# A nanobody against an ASCH domain-containing protein

Let's begin with an arginine. It sits in a target loop crowded with other arginines, and all three of our nanobody's binding loops, the CDRs, reach it. The target is an ASCH domain-containing protein from Actinomycetes.

Target sequence: MLIRPTELDALVSGDIDLAFRRWDRPRLRVGTRMRTKVGLVEVTEVETVPLRSITARDAHRAGAATRADLLGRLADHPERPVFRIGLRFAGADPRIALRQDAALTEDERSTLLARLDR

Starting nanobody: QVQLQESGGGLVQAGGSLRLSCAASGSIFNIVSTGWYRQAPGKQRELLASIYLDGSTEYADSVKDRFTISRDNAKNTVYLQINSLKPEDTAVYYCNSDKLSGLRGAEEYWGQGTQVTVSS

Computed backbone of the complex, before any changes:
């Protein structure tokens, strides 16, 4: 069985707290709470930034192994501005908590996370 | 993963109205915004209206008094009401959604488009 950390798991731990996108328009509002398979993720920042402002640390905060890896993923649509998106884990999703009201075990949690990952 | 299907286009006389639909199916629970665009022959695609996850909306100045974007979450459908149509509104209308499932890349989805033709 292959188990790898997901980007969502890294959000829960705080190892990841950024995303970068090439968008022609904003697609998120600051303060929005997105429902994910691991809970709620809050948008803390949505700003356009110069590509040159992205550091190696920013790339790691965005779940990329290197700055070059992140910049390669931003090479599509170079005419679009680069959006810096701040993210924070914001707790359990009430709908998930309601479904898990019947004595969730660690094995049941792992199974649920695997199914939500699909 | 996500399929978007536009409908509701057609031929209409100037001054008329249409309601366009963008139905989403597949792995849709993490779509974060939906936008309506149009493209006339020989022109660049232009953004008309956006609706965000929190329900807020934005409009291009050229259409803000005639077009209304809305969403029905039970049907997973975003609508564009297009009123007071002019021949200049003739175009293929597209919906576009973004899904934030990966932090290092975008998952942008386009529908196939629906033709709107406005006769004088």
């Amino acid at each position: 069985m292959l188990i790898r950390p997901t980007e969502l798991d890294a959000l829960v731990s705080g190892d990841i707290d950024l995303a970068f996108r090439r968008w022609d328009r904003p697609r998120l509002r600051v303060g929005t709470r997105m429902r994910t398979k691991v809970g709620l993720v809050e948008v803390t920042e949505v700003e356009t930034v110069p590509l040159r402002s992205i550091t190696a640390r920013d790339a790691h905060r965005a779940g990329a192994a290197t700055r070059a890896d992140l910049l390669g993923r931003l090479a599509d649509h170079p005419e679009r501005p680069v959006f810096r998106i701040g993210l924070r884990f914001a707790g359990a999703d009430p709908r998930i908590a309601l479904r898990q009201d019947a004595a969730l075990t660690e094995d049941e949690r792992s199974t649920l996370l695997a199914r939500l990952d699909r | 993963q996500v399929q978007l299907q536009e409908s509701g286009g057609g031929l209409v006389q100037a001054g008329g109205s249409l309601r366009l639909s963008c139905a989403a199916s597949g792995s849709i629970f993490n779509i974060v915004s939906t936008g309506w665009y149009r493209q006339a022959p020989g022109k660049q695609r232009e953004l008309l209206a956006s609706i965000y996850l929190d329900g807020s909306t934005e409009y291009a100045d050229s259409v803000k008094d005639r077009f209304t974007i809305s969403r029905d979450n039970a049907k997973n459908t975003v609508y564009l009401q297009i009123n007071s149509l002019k021949p200049e509104d003739t175009a293929v209308y597209y919906c576009n959604s973004d899904k934030l499932s990966g932090l290092r890349g975008a998952e942008e989805y386009w529908g196939q488009g629906t033709q709107v033709t406005v006769s004088s």

That arginine is the target's Arg27. Nanobody numbering is sequential, and every edit is on the binder. Structures and outcomes alike are computed, with each effect judged by comparing predicted interfaces rather than by measurement.

## 1. Position 101

We change serine 101 to tyrosine in CDR3, where the serine has no steady target contact. This binder should, by prediction, bind about as avidly as the current lead, our starting design. The ring only grazes the target's Leu2 and Ile3, probably too little to matter. We keep serine.

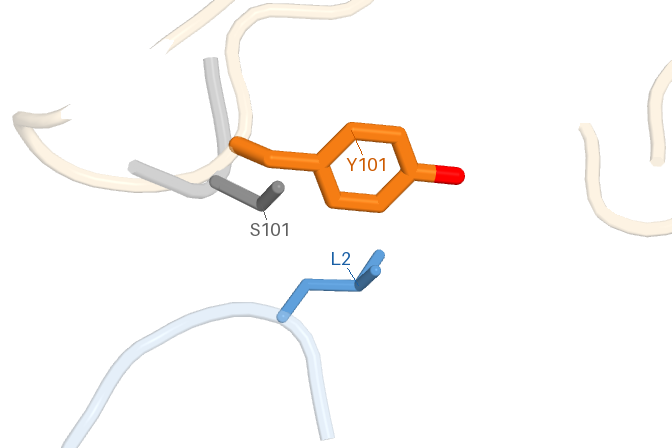
Serine 101 to tyrosine near target Leu2, with the old side chain gray, the new one orange and target residues blue. Dashes in these pictures mark polar contacts in a single prediction; the discussion ignores those that don't recur across predictions.

## 2. Positions 52 and 105

Next come tyrosine 52 to aspartate in CDR2 and glycine 105 to asparagine in CDR3. The tyrosine lies along the target loop from Pro26 to Arg29, hydrogen bonding to Pro26's backbone, while the glycine's backbone bonds to Arg21.

The pair is predicted to disfavor binding, so we drop it. Aspartate forms a salt bridge with Arg29 but gives up the rest of the loop, binder Glu58 loses its own bridge there, and asparagine loses the Arg21 bond. Either edit could be responsible.

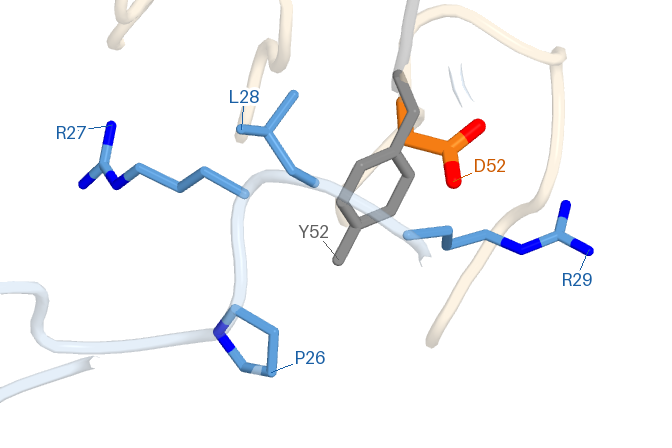
Tyrosine 52 to aspartate, with target Pro26, Arg27, Leu28 and Arg29.

## 3. Position 105

Now take glycine 105 to leucine, at the residue whose backbone bonds to target Arg21. One would expect this variant to bind about as tightly as the current lead. The bond survives and the side chain adds no contact, which may explain the tie. Glycine stays.

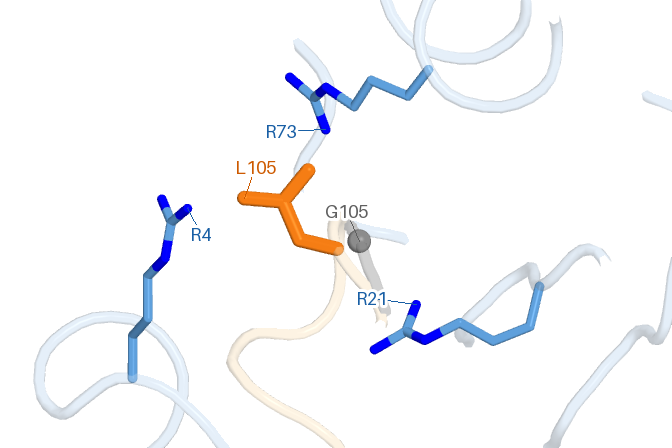
Glycine 105 to leucine, with target Arg4, Arg21 and Arg73.

## 4. Positions 52 and 103

We pair tyrosine 52 to tryptophan, against the target's Pro26 loop, with leucine 103 to proline in CDR3. The leucine touches target Glu7, Leu11 and Ile16, and its backbone bonds to Glu7 and Arg21.

The model says this binder should bind less avidly, and we discard it. Tryptophan reproduces tyrosine's contacts. Proline trades Leu11 for Ala19 and Ala62 and, having no backbone NH, loses the Glu7 bond. That makes proline the likelier culprit, though it isn't tested alone.

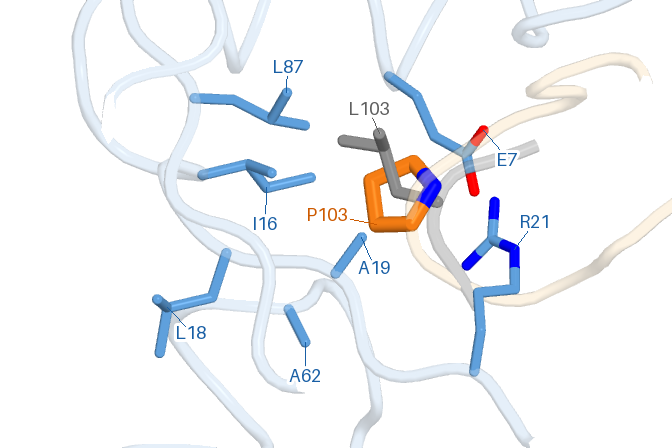
Leucine 103 to proline, with target residues including Glu7, Ile16, Ala19 and Ala62.

## 5. Positions 104 and 108

Both edits are in CDR3: arginine 104 to isoleucine and glutamate 108 to aspartate. The arginine pairs with target Glu7 and bonds to Gly63's backbone, but lies against positively charged Arg73. The glutamate bridges Arg27 and Arg80, close to negatively charged Asp24.

Applied to the current lead, these edits are predicted to favor binding, and both carry forward. Isoleucine nestles against target Ala62, Leu70, Arg73 and Leu74, a largely nonpolar helical patch. The shorter aspartate keeps both bridges without crowding Asp24. Better burial and less repulsion plausibly both help.

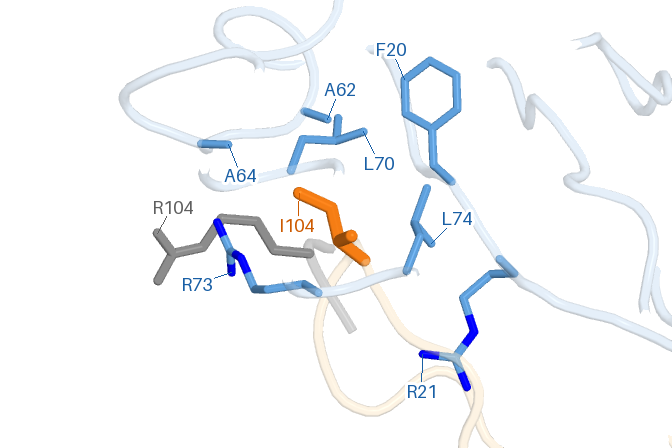
Arginine 104 to isoleucine, with target residues including Ala62, Leu70, Arg73 and Leu74.

## 6. Positions 32 and 108

Here we try valine 32 to glutamate in CDR1 and aspartate 108 to leucine. The valine rests on target Arg27 and Leu28, and the aspartate bridges Arg27 and Arg80.

We would expect weaker binding than with the current lead, so neither stays. Leucine touches both arginines but cannot pair with their charges, while glutamate puts a charge against nonpolar Leu28. Both look unfavorable.

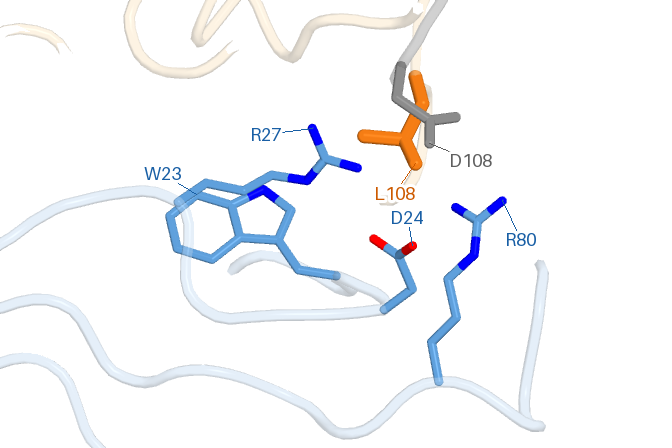
Aspartate 108 to leucine, with target Trp23, Asp24, Arg27 and Arg80.

## 7. Position 108

This step changes only aspartate 108 to tryptophan, at the bridges to target Arg27 and Arg80. The resulting binder is predicted to bind less avidly. The ring covers both arginines and Asp24, but the bridges vanish. Bulk apparently cannot replace charge here, and aspartate stays.

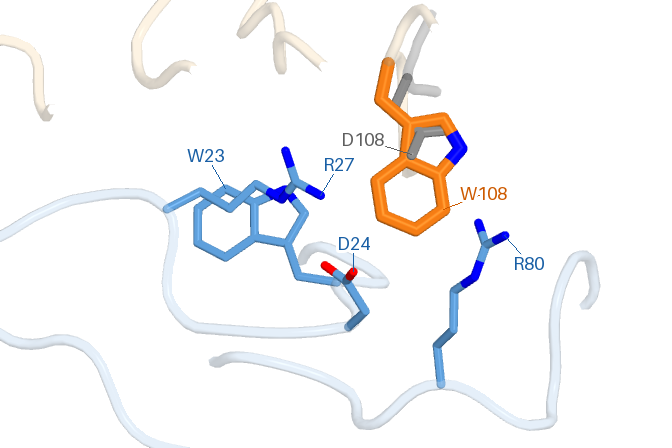
Aspartate 108 to tryptophan, with target Trp23, Asp24, Arg27 and Arg80.

## 8. Position 98

Consider aspartate 98 to serine in CDR3. The aspartate bridges target Arg21, hydrogen bonds to Trp23 and touches Arg27. In the prediction, this edit is roughly binding-neutral. Serine loses the Arg21 and Trp23 contacts but hydrogen bonds to Arg27, perhaps compensating. The current lead is unchanged.

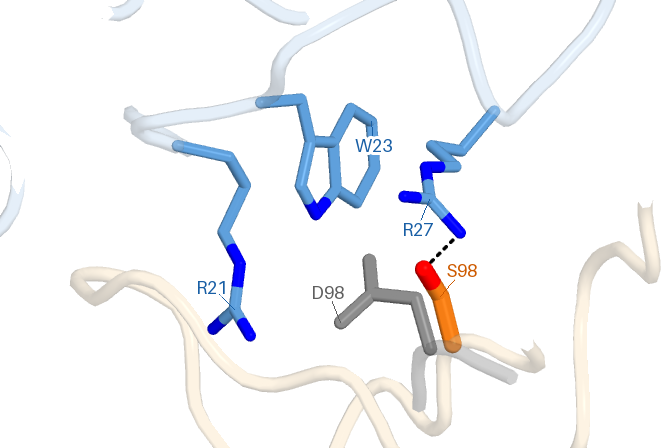
Aspartate 98 to serine, with target Arg21, Trp23 and Arg27.

## 9. Position 32

We change valine 32 to isoleucine, where the valine touches target Arg27 and Leu28. One would expect this variant to bind more tightly, and it becomes the current lead. Isoleucine leaves Arg27, keeps Leu28 and reaches Trp23, so its extra carbon probably improves the nonpolar fit.

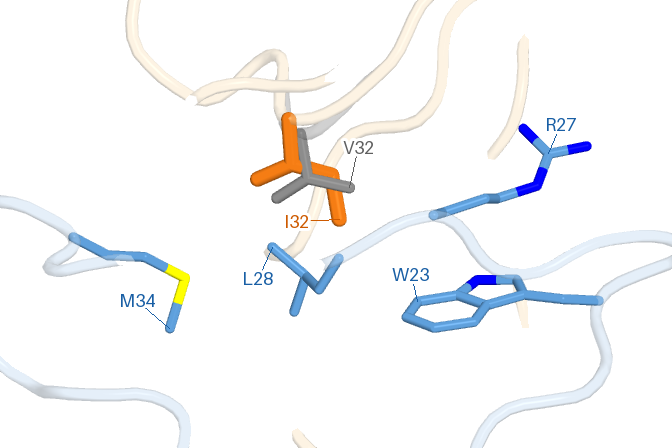
Valine 32 to isoleucine, with target Trp23, Arg27, Leu28 and Met34.

## 10. Positions 52 and 105

Now we combine tyrosine 52 to leucine with glycine 105 to leucine. The tyrosine still spans target Pro26 to Arg29. The glycine now makes backbone-to-backbone bonds with Phe20 and Arg22, besides its Arg21 bond.

This binder should bind far less avidly, according to the model, and we set it aside. Leu52 touches only Arg27 and Arg29, and Leu105 retains only the Arg21 bond. Leucine was tolerated at 105 in step 3, but may now disrupt backbone pairing absent then.

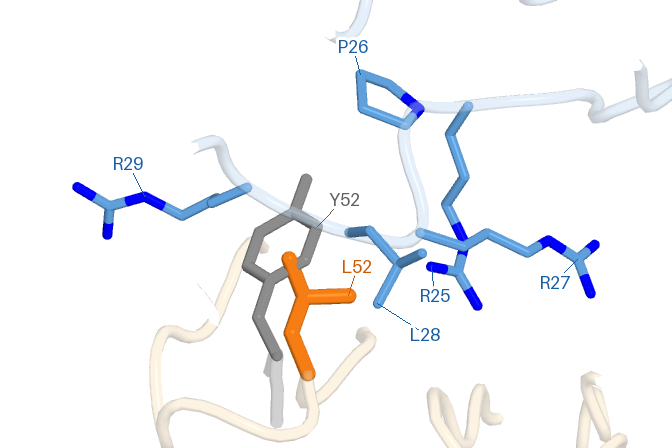
Tyrosine 52 to leucine, with the target loop from Arg25 to Arg29.

## 11. Positions 50 and 52

Within CDR2, we make serine 50 to threonine and tyrosine 52 to leucine. The serine hydrogen bonds to target Arg25, and the tyrosine covers Pro26 to Arg29.

Together they are predicted to favor binding, and both join the current lead. Threonine leans on Arg25 instead of bonding to it, and leucine contacts Arg27, Leu28 and Arg29. Binder Asp54 takes over the Arg29 bridge from Glu58. The loop may simply seat better. We can't divide the credit, but Leu52 alone seems unlikely to explain step 10.

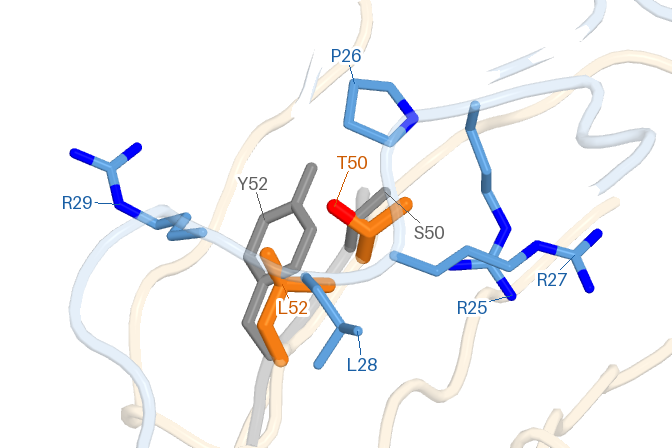
Tyrosine 52 to leucine and serine 50 to threonine, with target Arg25 to Arg29.

## 12. Positions 35 and 103

Next are glycine 35 to leucine in CDR1 and leucine 103 to isoleucine. The glycine just brushes target Arg25. Leu103 contacts Ile3, Glu7, Ile16 and Ala19, and pairs backbones with Phe20.

One would expect much weaker binding, so we keep neither. Leu35 presses on Arg25 and Arg27, and Arg25 loses its contacts with binder Ser33, Tyr37 and Thr50. Ile103 gains Ala62 but loses Ile3 and Ile16. Crowding at one site and poorer filling at the other could both contribute.

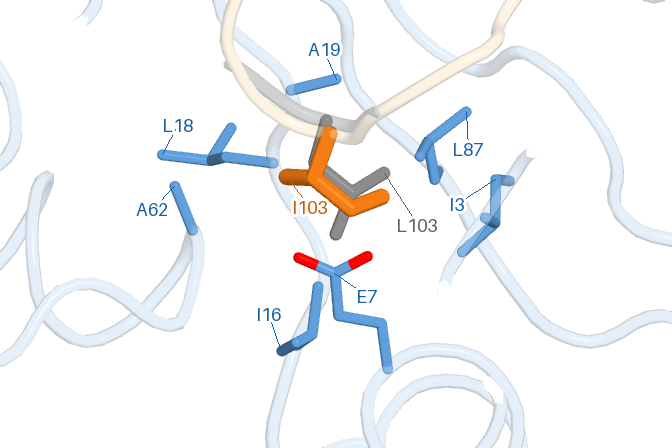
Leucine 103 to isoleucine, with target residues including Ile3, Glu7, Ile16 and Ala62.

## 13. Positions 35 and 104

We try glycine 35 to alanine, beside target Arg25, with isoleucine 104 to leucine, on the patch of Ala62, Leu70, Arg73 and Leu74. The binder is predicted to bind far less avidly, and the current lead stands.

Alanine still hardly meets Arg25. Leucine gains Ala64 but loses Leu70 and Leu74, and neighboring binder Leu103 loses its backbone pairing with target Phe20. Branching at 104 may matter, though alanine could share the blame.

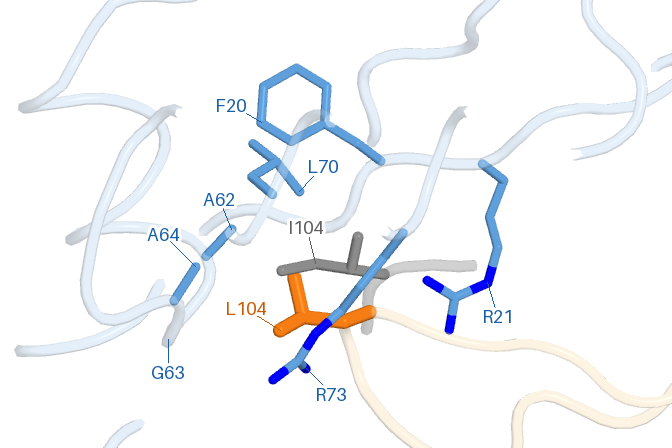
Isoleucine 104 to leucine, with target residues including Ala62, Ala64, Leu70 and Arg73.

## 14. Positions 32 and 52

Take isoleucine 32 to phenylalanine and leucine 52 to phenylalanine. The isoleucine touches target Trp23 and Leu28, and the leucine spans Arg27 to Arg29.

The computed result is about binding-neutral, so the smaller residues stay. Phe32 adds Arg27 and Met34, and Phe52 adds Pro26, but binder Asp54 loses its Arg29 bridge. Gains and losses may cancel.

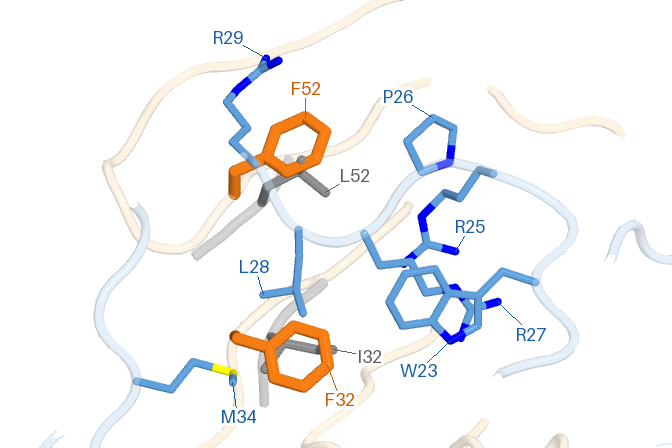
Leucine 52 and isoleucine 32 to phenylalanine, with target Trp23, Arg25 to Arg29, and Met34.

## 15. Positions 56 and 104

We pair serine 56 to aspartate in CDR2 with isoleucine 104 to glycine. The serine touches target Arg29, and the isoleucine covers the patch around Leu70 and Leu74.

Compared with the current lead, we would expect far weaker binding, and we drop both. Aspartate gains an Arg29 salt bridge, but glycine leaves the patch almost bare, probably the larger effect.

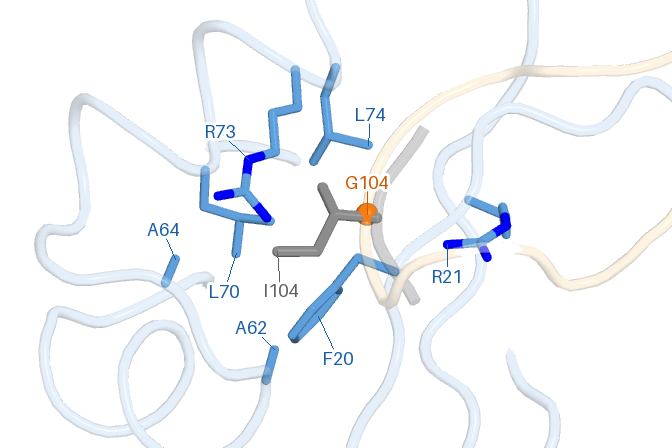
Isoleucine 104 to glycine, with target residues including Ala62, Leu70, Arg73 and Leu74.

## 16. Position 35

Now comes glycine 35 to glutamate, where the glycine only skims target Arg25. This binder should bind less avidly in the model's view, so glycine stays.

Glutamate bridges both Arg25 and Arg27, yet binder Ser33 and Thr50 lose Arg25, and Leu52 loses target Leu28. With steps 12 and 13, this suggests there is little room here, even for a complementary charge.

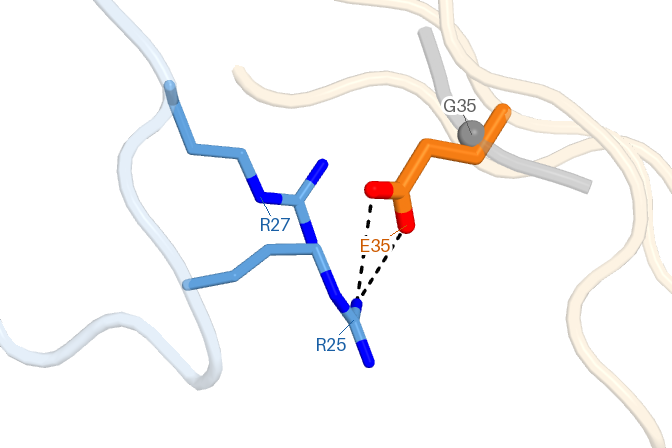
Glycine 35 to glutamate, with target Arg25 and Arg27.

## 17. Positions 102 and 103

In CDR3, we make glycine 102 to alanine and leucine 103 to phenylalanine. The glycine's backbone bonds to target Arg21. The leucine contacts Ile3, Glu7, Ile16 and Ala19 and pairs with Phe20.

The edits are predicted to be about binding-neutral, and the current lead remains. All those contacts persist and phenylalanine adds target Leu87, suggesting spare room that earns little when filled.

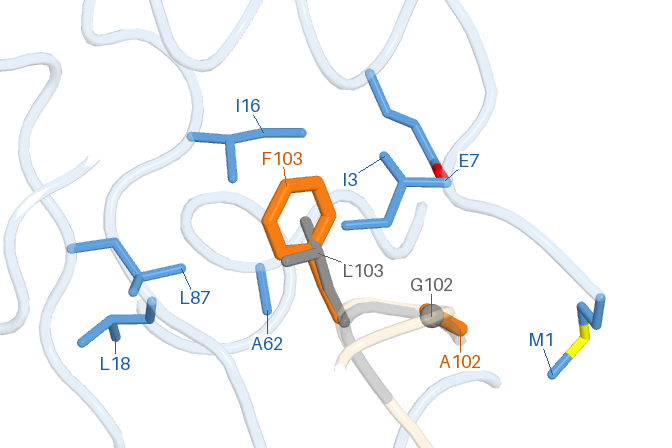
Leucine 103 to phenylalanine and glycine 102 to alanine, with target residues including Ile3, Glu7, Ile16 and Leu87.

## What this target wants

The best design comes from step 11 and carries Ile32, Thr50, Leu52, Ile104 and Asp108. It is predicted to bind far better than the start, with a confidently modelled interface.

Final nanobody: QVQLQESGGGLVQAGGSLRLSCAASGSIFNIISTGWYRQAPGKQRELLATILLDGSTEYADSVKDRFTISRDNAKNTVYLQINSLKPEDTAVYYCNSDKLSGLIGAEDYWGQGTQVTVSS

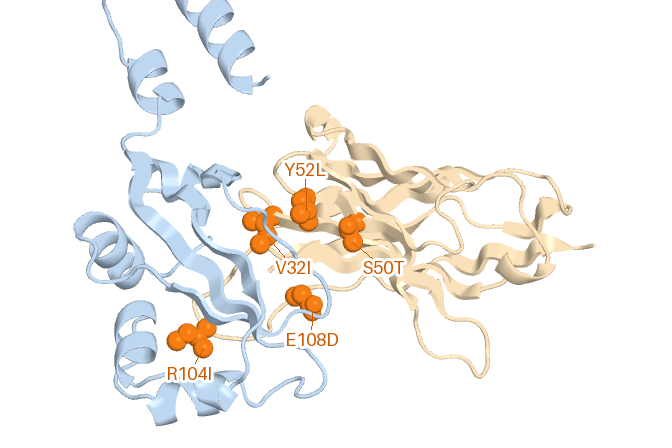
The final complex, with the target pale blue, the binder pale orange and side chains that differ from the start as orange spheres.

Despite all the target's arginines, the predictions favor well-fitted nonpolar side chains at several binder positions. They favor isoleucine at 104 against target Leu70 and Leu74, isoleucine at 32 against Trp23 and Leu28, and threonine 50 with leucine 52 along the Arg25 to Arg29 loop. Leucine or phenylalanine at 103 suits the surface around Ile3 and Ile16.

They also favor an acid at binder position 108, bridging target Arg27 and Arg80, whereas the charge at 98 seems dispensable. Glycine at 105 preserves backbone pairing with target Phe20 and Arg22, and glycine at 35 leaves room for Arg25.

The things to avoid, on these predictions, are a side chain at 35, a nonpolar residue at 108, and reshaping or removing isoleucine 104, though that evidence comes from paired edits. Be wary, too, of a new salt bridge that costs existing packing.